# Side-chain edits in a minibinder against a Marinomonas putative secreted protein

Target, a putative secreted protein from Marinomonas (possibly one domain of it): MLKKIPLTSCEKIWERFKSSDEANEIVDLSSEPSVIINSLLEAGLYQDLVHFYCHALPMRETIWWCVCSIELRQDVLTKAELSLFDVCKDWVREPQEPKRRYIEKQMQQLKNESFVRWLAQGVVWNGSGSIAEISLPVVMPAEFLYSKAIAGAINTAAVLPEWKGRDKFYKQAFASAFDIAQGGKGIIN

Starting binder, 67 residues: MEEALEELIENFDEQLKKMLKAYIEKFKKEPKGGSDDDLKDFKEFLKFMRRMRKEIKEIFEELRKKR

The binder laid two helices across a largely helical site. Its nonpolar side chains met the target's Trp118, Trp125, Val159, Leu160 and Trp163, while its charged ones paired with the target's Lys18, Glu22, Asp48 and Arg166. All structures and binding effects were computed, not measured.

## 1. Glu14Arg, Lys26Gln and Ile56Asn

In the binder's first helix, Glu14 and Lys26 had no stable contacts; in the second, Ile56 touched target Trp118. The predicted effect of the edits was that binding became neither stronger nor weaker, and the starting design was retained. Gln26 hydrogen-bonded to the target backbone at Trp163 and Lys164, and Asn56 still touched Trp118, but Arg14 lay near the like-charged target Arg117. Gains and penalties may have cancelled.

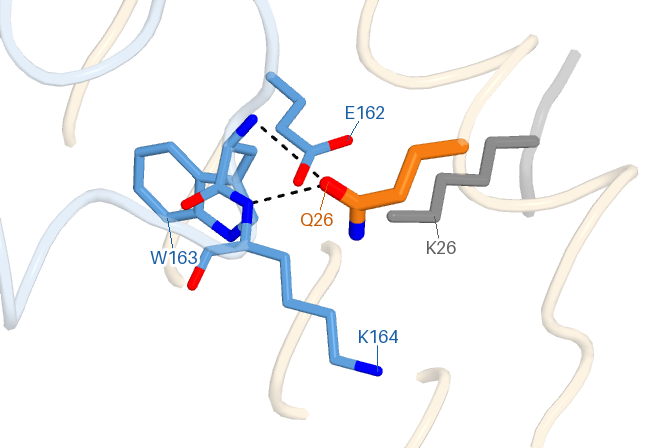
Lys26Gln near target Glu162, Trp163 and Lys164, with the old binder laid onto the new pose; the old side chain is gray, the new one orange and target residues blue. Throughout, dashed lines are the polar contacts of just the one model drawn; only those that persist from model to model count as bonds in the text.

## 2. Glu7Ser

Glu7, in the first helix, only grazed target Lys111. With serine there, modelled binding dropped. Ser7 brushed target Asn112, the binder shifted, and its Met19 left target Val159 and Leu160. The negative charge may have been useful near the target's Lys111 and Arg117.

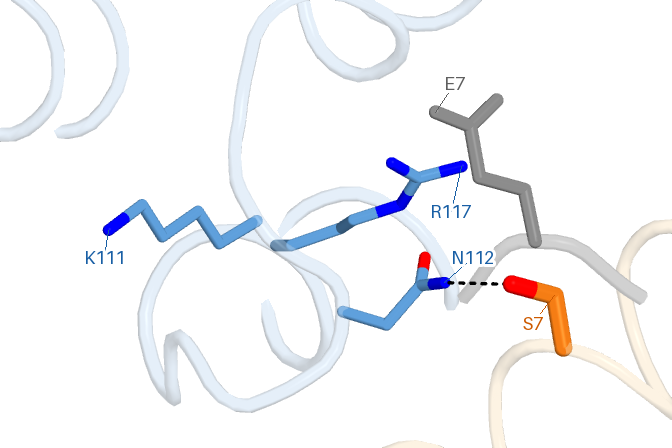
Glu7Ser with target Lys111, Asn112 and Arg117.

## 3. Leu8Met, Arg51His and Leu63Phe

Leu8 rested on target Arg117 and Trp118, and Leu63 on target Trp125 and Leu145. Arg51, in the second helix, formed a salt bridge with target Asp48 and a hydrogen bond to the Lys18 backbone. With these edits, the binder's predicted hold loosened sharply. No reliable pose emerged. Histidine, shorter and mostly neutral, would be a poor partner for Asp48, but its effect could not be separated from the others.

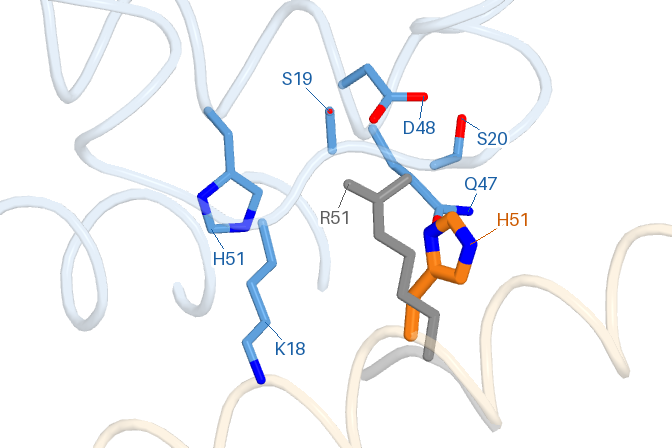
Arg51His with target Lys18, Gln47, Asp48 and His51.

## 4. Gln15Glu

Gln15, in the first helix, lay against target Glu113 and Leu160. The binder bearing glutamate was predicted to engage the target less tightly than the best design so far. Glu15 kept no stable contact, and binder Met19 lost target Val159 and Leu160. Repulsion from Glu113 was a plausible cause.

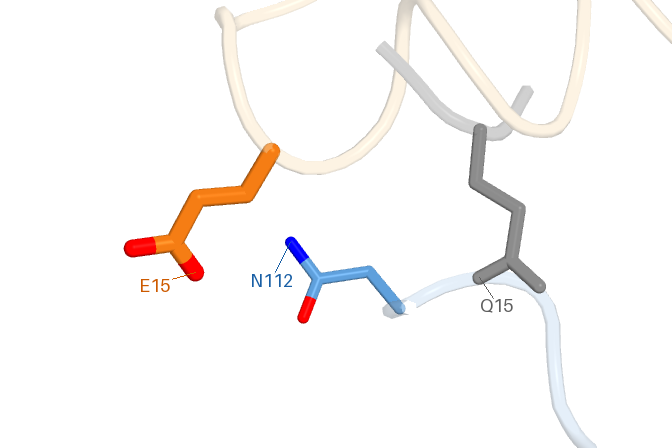
Gln15Glu with target Asn112, the old binder laid onto the new pose.

## 5. Glu7Tyr

Tyrosine replaced the glutamate that skimmed target Lys111. The predicted effect was weaker binding. The ring found no lasting partner. As with serine, removal of the charge may have mattered more than side-chain size.

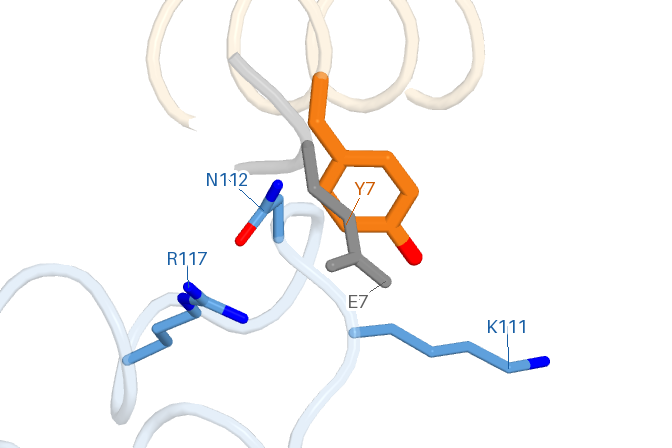
Glu7Tyr with target Lys111, Asn112 and Arg117.

## 6. Ala4Leu, Asn11Phe and Met19Ile

Along the first helix, Ala4 had no stable contact, Asn11 hydrogen-bonded to the backbone of target Lys111, and Met19 touched target Val159, Leu160 and Glu162. Binding fell, according to the model. Leu4 reached target Asn112, Phe11 met Glu113 and Leu160, and Ile19 moved to Trp163. The binder shifted, and its second helix lost contact with target Trp118, Thr156 and Tyr170, perhaps outweighing the new packing.

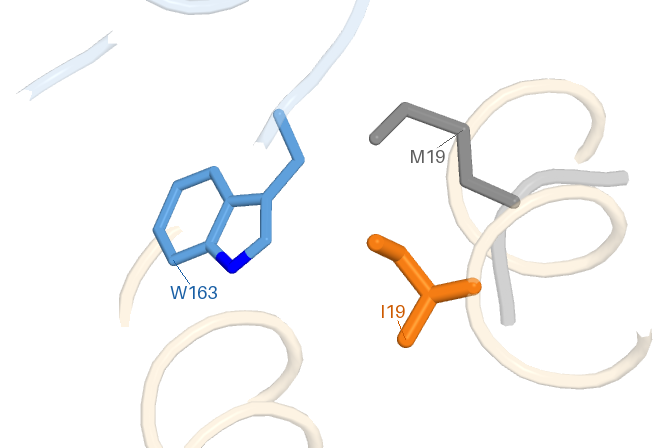
Met19Ile with target Trp163, the old binder laid onto the new pose.

## 7. Asn11Phe, Met49Val and Lys66Gln

Asn11 sat against the target loop from Lys111 to Glu113. In the second helix, Met49 touched target Val159, and Lys66 hydrogen-bonded to the backbone of target Met140. With these edits, the predicted hold tightened, and all three were carried forward in a new best design so far.

Phe11 lay on target Glu113 and Leu160, Val49 made no stable contact, and Gln66 hydrogen-bonded to the target backbone at Met140 and Ala142. The binder shifted, bringing its Met1, Ala4 and Leu5 onto target Trp125, Asn112 and Trp118, respectively. This reseating may have helped, but no single edit could be credited; Phe11 had also appeared in trial 6, with the opposite outcome.

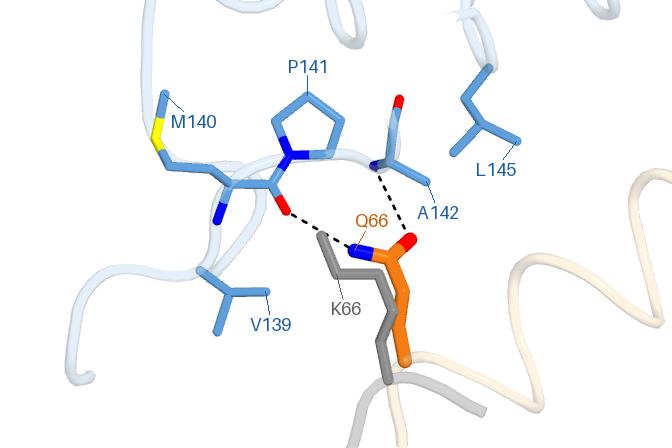
Lys66Gln with target Met140, Pro141, Ala142 and Leu145.

## 8. Asp41Glu, Phe48His and Glu58Ser

In the second helix, Asp41 paired with target Arg166, Phe48 lay among target Gln47, Asn155, Val159 and Trp163, and Glu58 touched target Lys18 and Lys148. The edited binder was predicted to engage less tightly than the best design so far. Glu41 kept the Arg166 salt bridge, but binder Glu44 lost its own. His48 gained hydrogen bonds while leaving Val159, and Ser58 scarcely reached the lysines. The added hydrogen bonds apparently did not offset these losses.

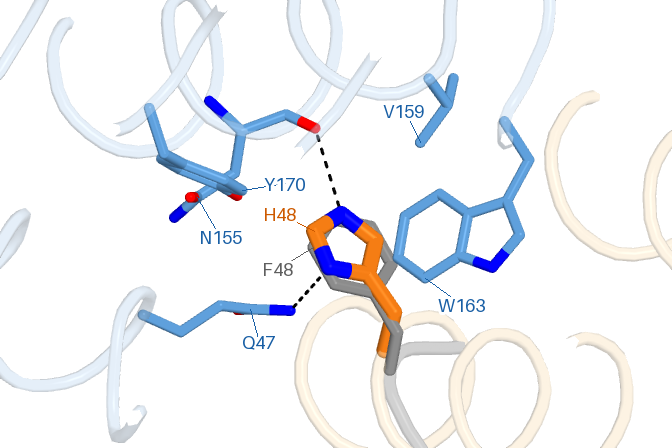
Phe48His with target Gln47, Asn155, Val159, Trp163 and Tyr170.

## 9. Phe11Leu

Phe11 covered target Glu113 and Leu160. The computed effect of leucine was weaker binding. Leu11 only brushed Glu113, and binder Met1 and Leu5 came off target Trp125 and Trp118. The broader aromatic ring probably seated the first helix better.

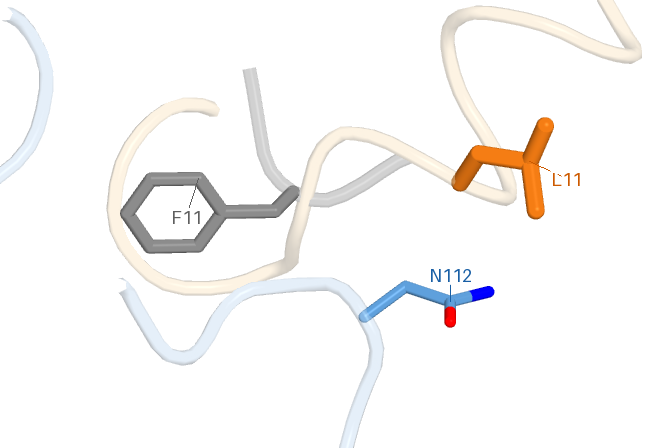
Phe11Leu with target Asn112, the old binder laid onto the new pose.

## 10. Leu5Met, Phe11Leu and Asp41Asn

Leu5 touched target Trp118, Phe11 met target Glu113 and Leu160, and Asp41 paired with target Arg166. Modelled binding dropped steeply. Met5 and, this time, Leu11 kept the old contacts, while neutral Asn41 lost the salt bridge and a backbone hydrogen bond to target Trp163. The missing charge may have added to the cost of Phe11Leu.

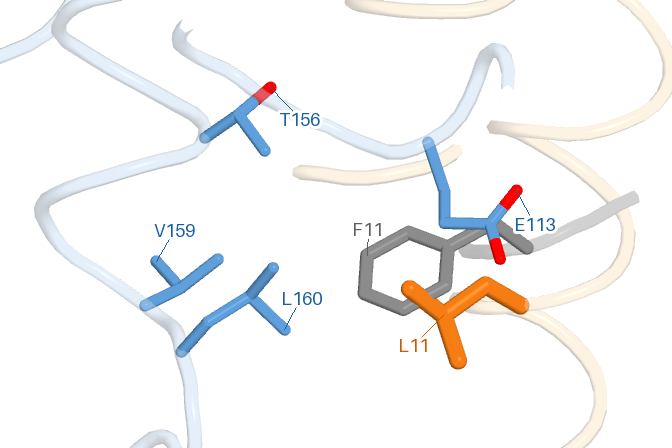
Phe11Leu with target Glu113, Thr156, Val159 and Leu160.

## 11. Phe48Leu, Arg51Lys and Glu55Gln

On successive turns of the second helix, Phe48 lay against target Val159 and Trp163, Arg51 paired with target Asp48, and Glu55 hydrogen-bonded to target His51. With these edits, the predicted hold loosened greatly. The binder could not be placed with confidence, so no new contacts could be assigned. Though conservative, the edits together may have disturbed a patch dependent on precise shape and hydrogen bonding.

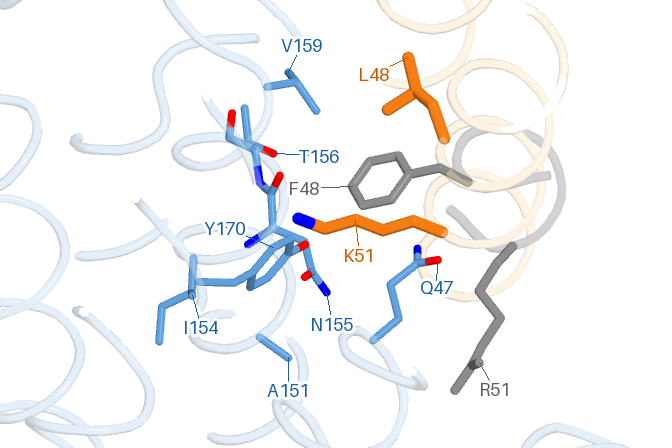
Phe48Leu and Arg51Lys with target Gln47, Asn155, Val159 and Tyr170, the variant laid onto the earlier design's pose.

## 12. Ala4Trp, Leu8Met and Glu58Tyr

Ala4 touched target Asn112 and Trp118, Leu8 met Glu113 and Trp118, and Glu58 lay by Lys18 and Lys148. The variant was expected to engage less tightly than the best design so far. Trp4 additionally reached target Arg117 and Gln121, and Met8 and Tyr58 kept the old partners. However, binder Leu5 left Trp118, and binder Phe12 and Phe45 left target Val159. Added bulk may have displaced existing packing.

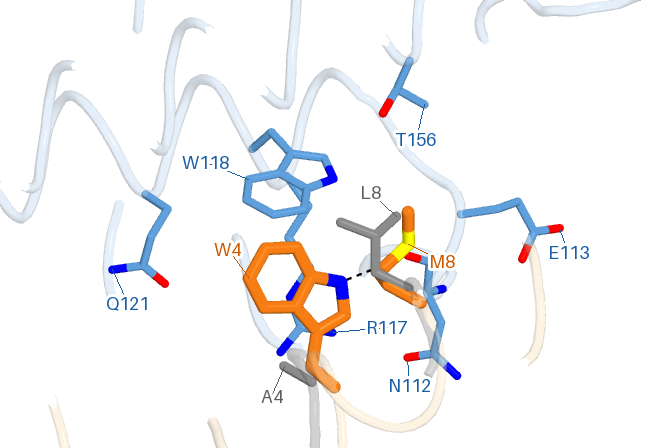
Ala4Trp and Leu8Met with target Asn112, Glu113, Arg117, Trp118 and Gln121.

## 13. Ala4Gln

Ala4 fitted against target Asn112 and Trp118. The predicted effect of glutamine was weaker binding. Gln4 touched only Asn112, and binder Phe12 lost target Val159. Since the leucine and tryptophan variants had also fared worse, albeit with other edits, this position appeared to suit a small side chain.

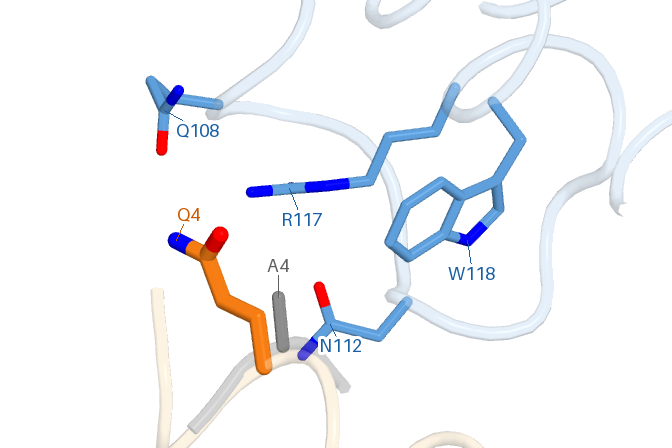
Ala4Gln with target Gln108, Asn112, Arg117 and Trp118.

## 14. Glu44Tyr

Glu44, in the second helix, formed a salt bridge with target Arg166. With tyrosine, computed binding fell sharply. Tyr44 rested on target Trp163, but the salt bridge disappeared, as did the backbone hydrogen bond between binder Asp41 and Trp163. Aromatic packing seemed a poor substitute for the charge pair.

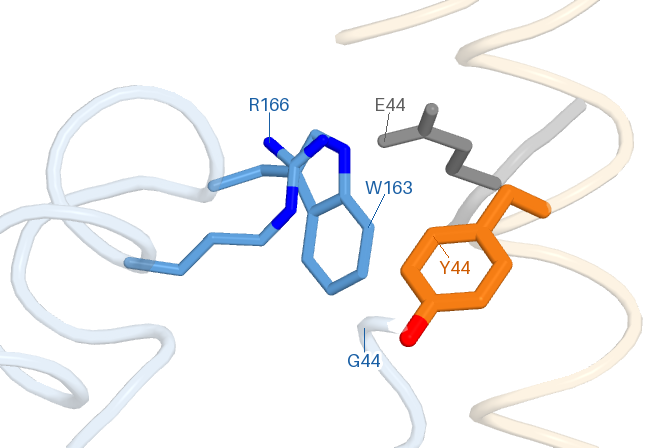
Glu44Tyr with target Gly44, Trp163 and Arg166.

## 15. Ala4Asn, Met52Trp and Glu58Ile

Ala4 met target Asn112 and Trp118, Met52 in the second helix touched target Asn155, and Glu58 lay by target Lys18 and Lys148. The predicted hold loosened greatly. Asn4 hydrogen-bonded to Asn112 but left Trp118, Trp52 lay on target Gly152, and Ile58 touched the lysines without offering a charge. Binder Phe12 lost target Thr156 and Val159, possibly because the larger side chains held the binder away.

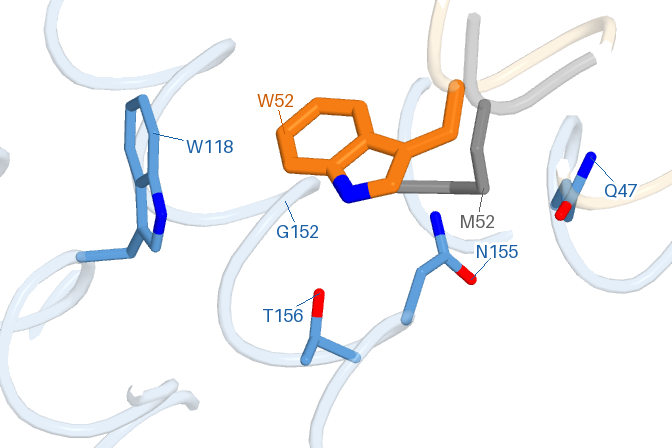
Met52Trp with target Trp118, Gly152, Asn155 and Thr156.

## 16. Asp41Phe

Asp41 paired with target Arg166 and made a backbone hydrogen bond to target Trp163. The binder bearing phenylalanine was predicted to engage less tightly than the best design so far. Phe41 touched both residues but made neither polar bond; the binder shifted, and its Leu63 left target Trp125. As at position 44, an acid seemed the better partner for Arg166.

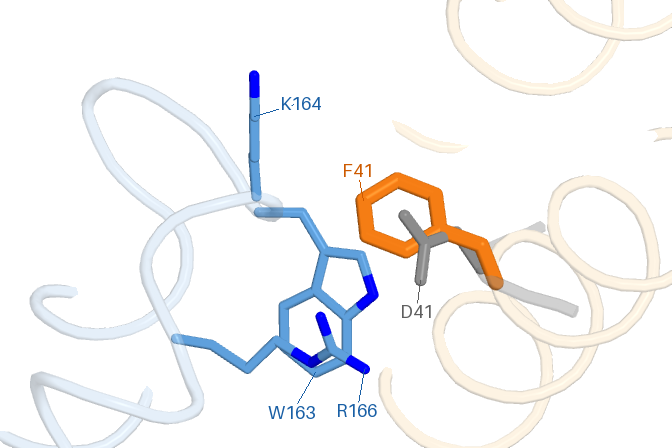
Asp41Phe with target Trp163, Lys164 and Arg166.

## 17. Glu7Tyr, Leu8Ala and Ile59Glu

Glu7 now hydrogen-bonded to target Asn112, Leu8 met target Glu113 and Trp118, and Ile59, in the second helix, touched target Trp125 and Lys148. The modelled effect was much weaker binding. In a shifted pose, Tyr7 grazed Asn112, Ala8 lost its contacts, and Glu59 left Trp125 for target Lys18. Removing nonpolar cover from the two tryptophans probably contributed.

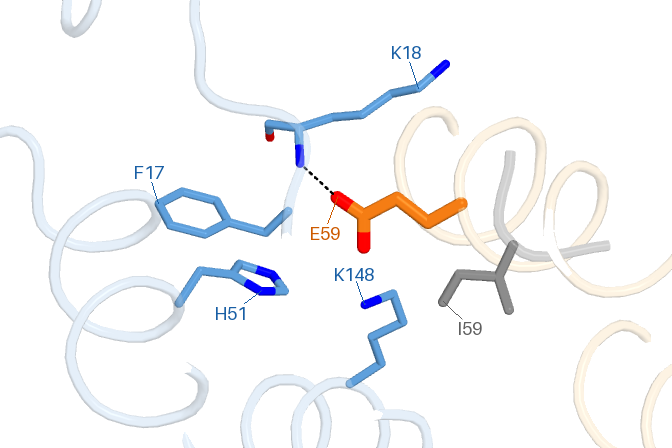
Ile59Glu with target Phe17, Lys18, His51 and Lys148, the old binder laid onto the new pose.

## 18. Glu14Arg

Glu14 still had no stable target contact. With arginine there, modelled binding rose, and the edit was kept. Arg14 formed a salt bridge with target Glu113, and binder Phe11 gained target Val159. In trial 1, the same arginine had lain near target Arg117, so its benefit probably depended on the pose adopted in trial 7.

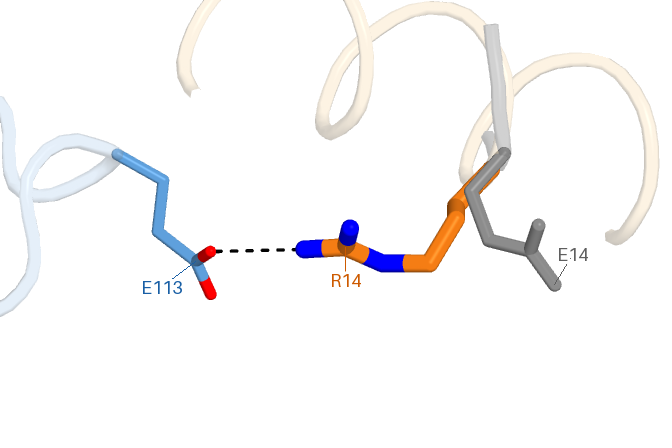
Glu14Arg with target Glu113.

## The final design and what the predictions favor

The best design overall carried Asn11Phe, Glu14Arg, Met49Val and Lys66Gln. It was predicted to bind far better than the starting design, with a confidently modelled interface.

Final sequence: MEEALEELIEFFDRQLKKMLKAYIEKFKKEPKGGSDDDLKDFKEFLKFVRRMRKEIKEIFEELRKQR

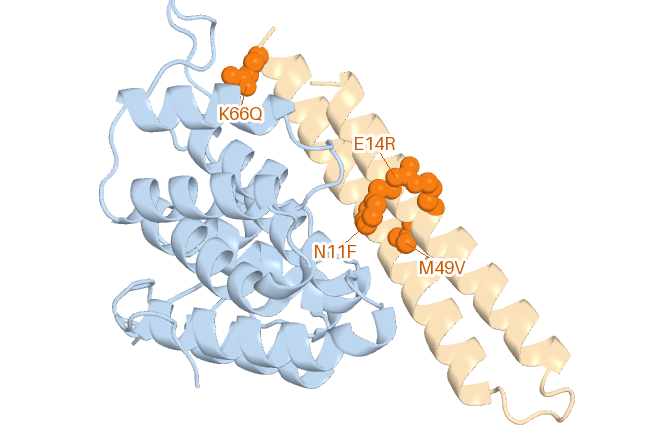
The final complex, with the target pale blue, the binder pale orange and side chains that differ from the start as orange spheres.

On the binder's first helix, the predictions favored small Ala4, acidic Glu7, and phenylalanine over leucine at position 11, against target Leu160. Near target Glu113, they favored arginine at position 14, given a suitable pose, and disfavored an acid at position 15. On the second helix, they favored the acids Asp41 and Glu44 facing target Arg166.

Evidence from combined edits was less specific. It supported nonpolar Leu8 and Ile59 over target Trp118 and Trp125, along with Phe48 against target Val159 and Trp163, Arg51 at target Asp48, and Glu55 at target His51. The predictions argued against enlarging position 4, replacing the acids with aromatic rings, or gaining local contacts at the expense of packing elsewhere.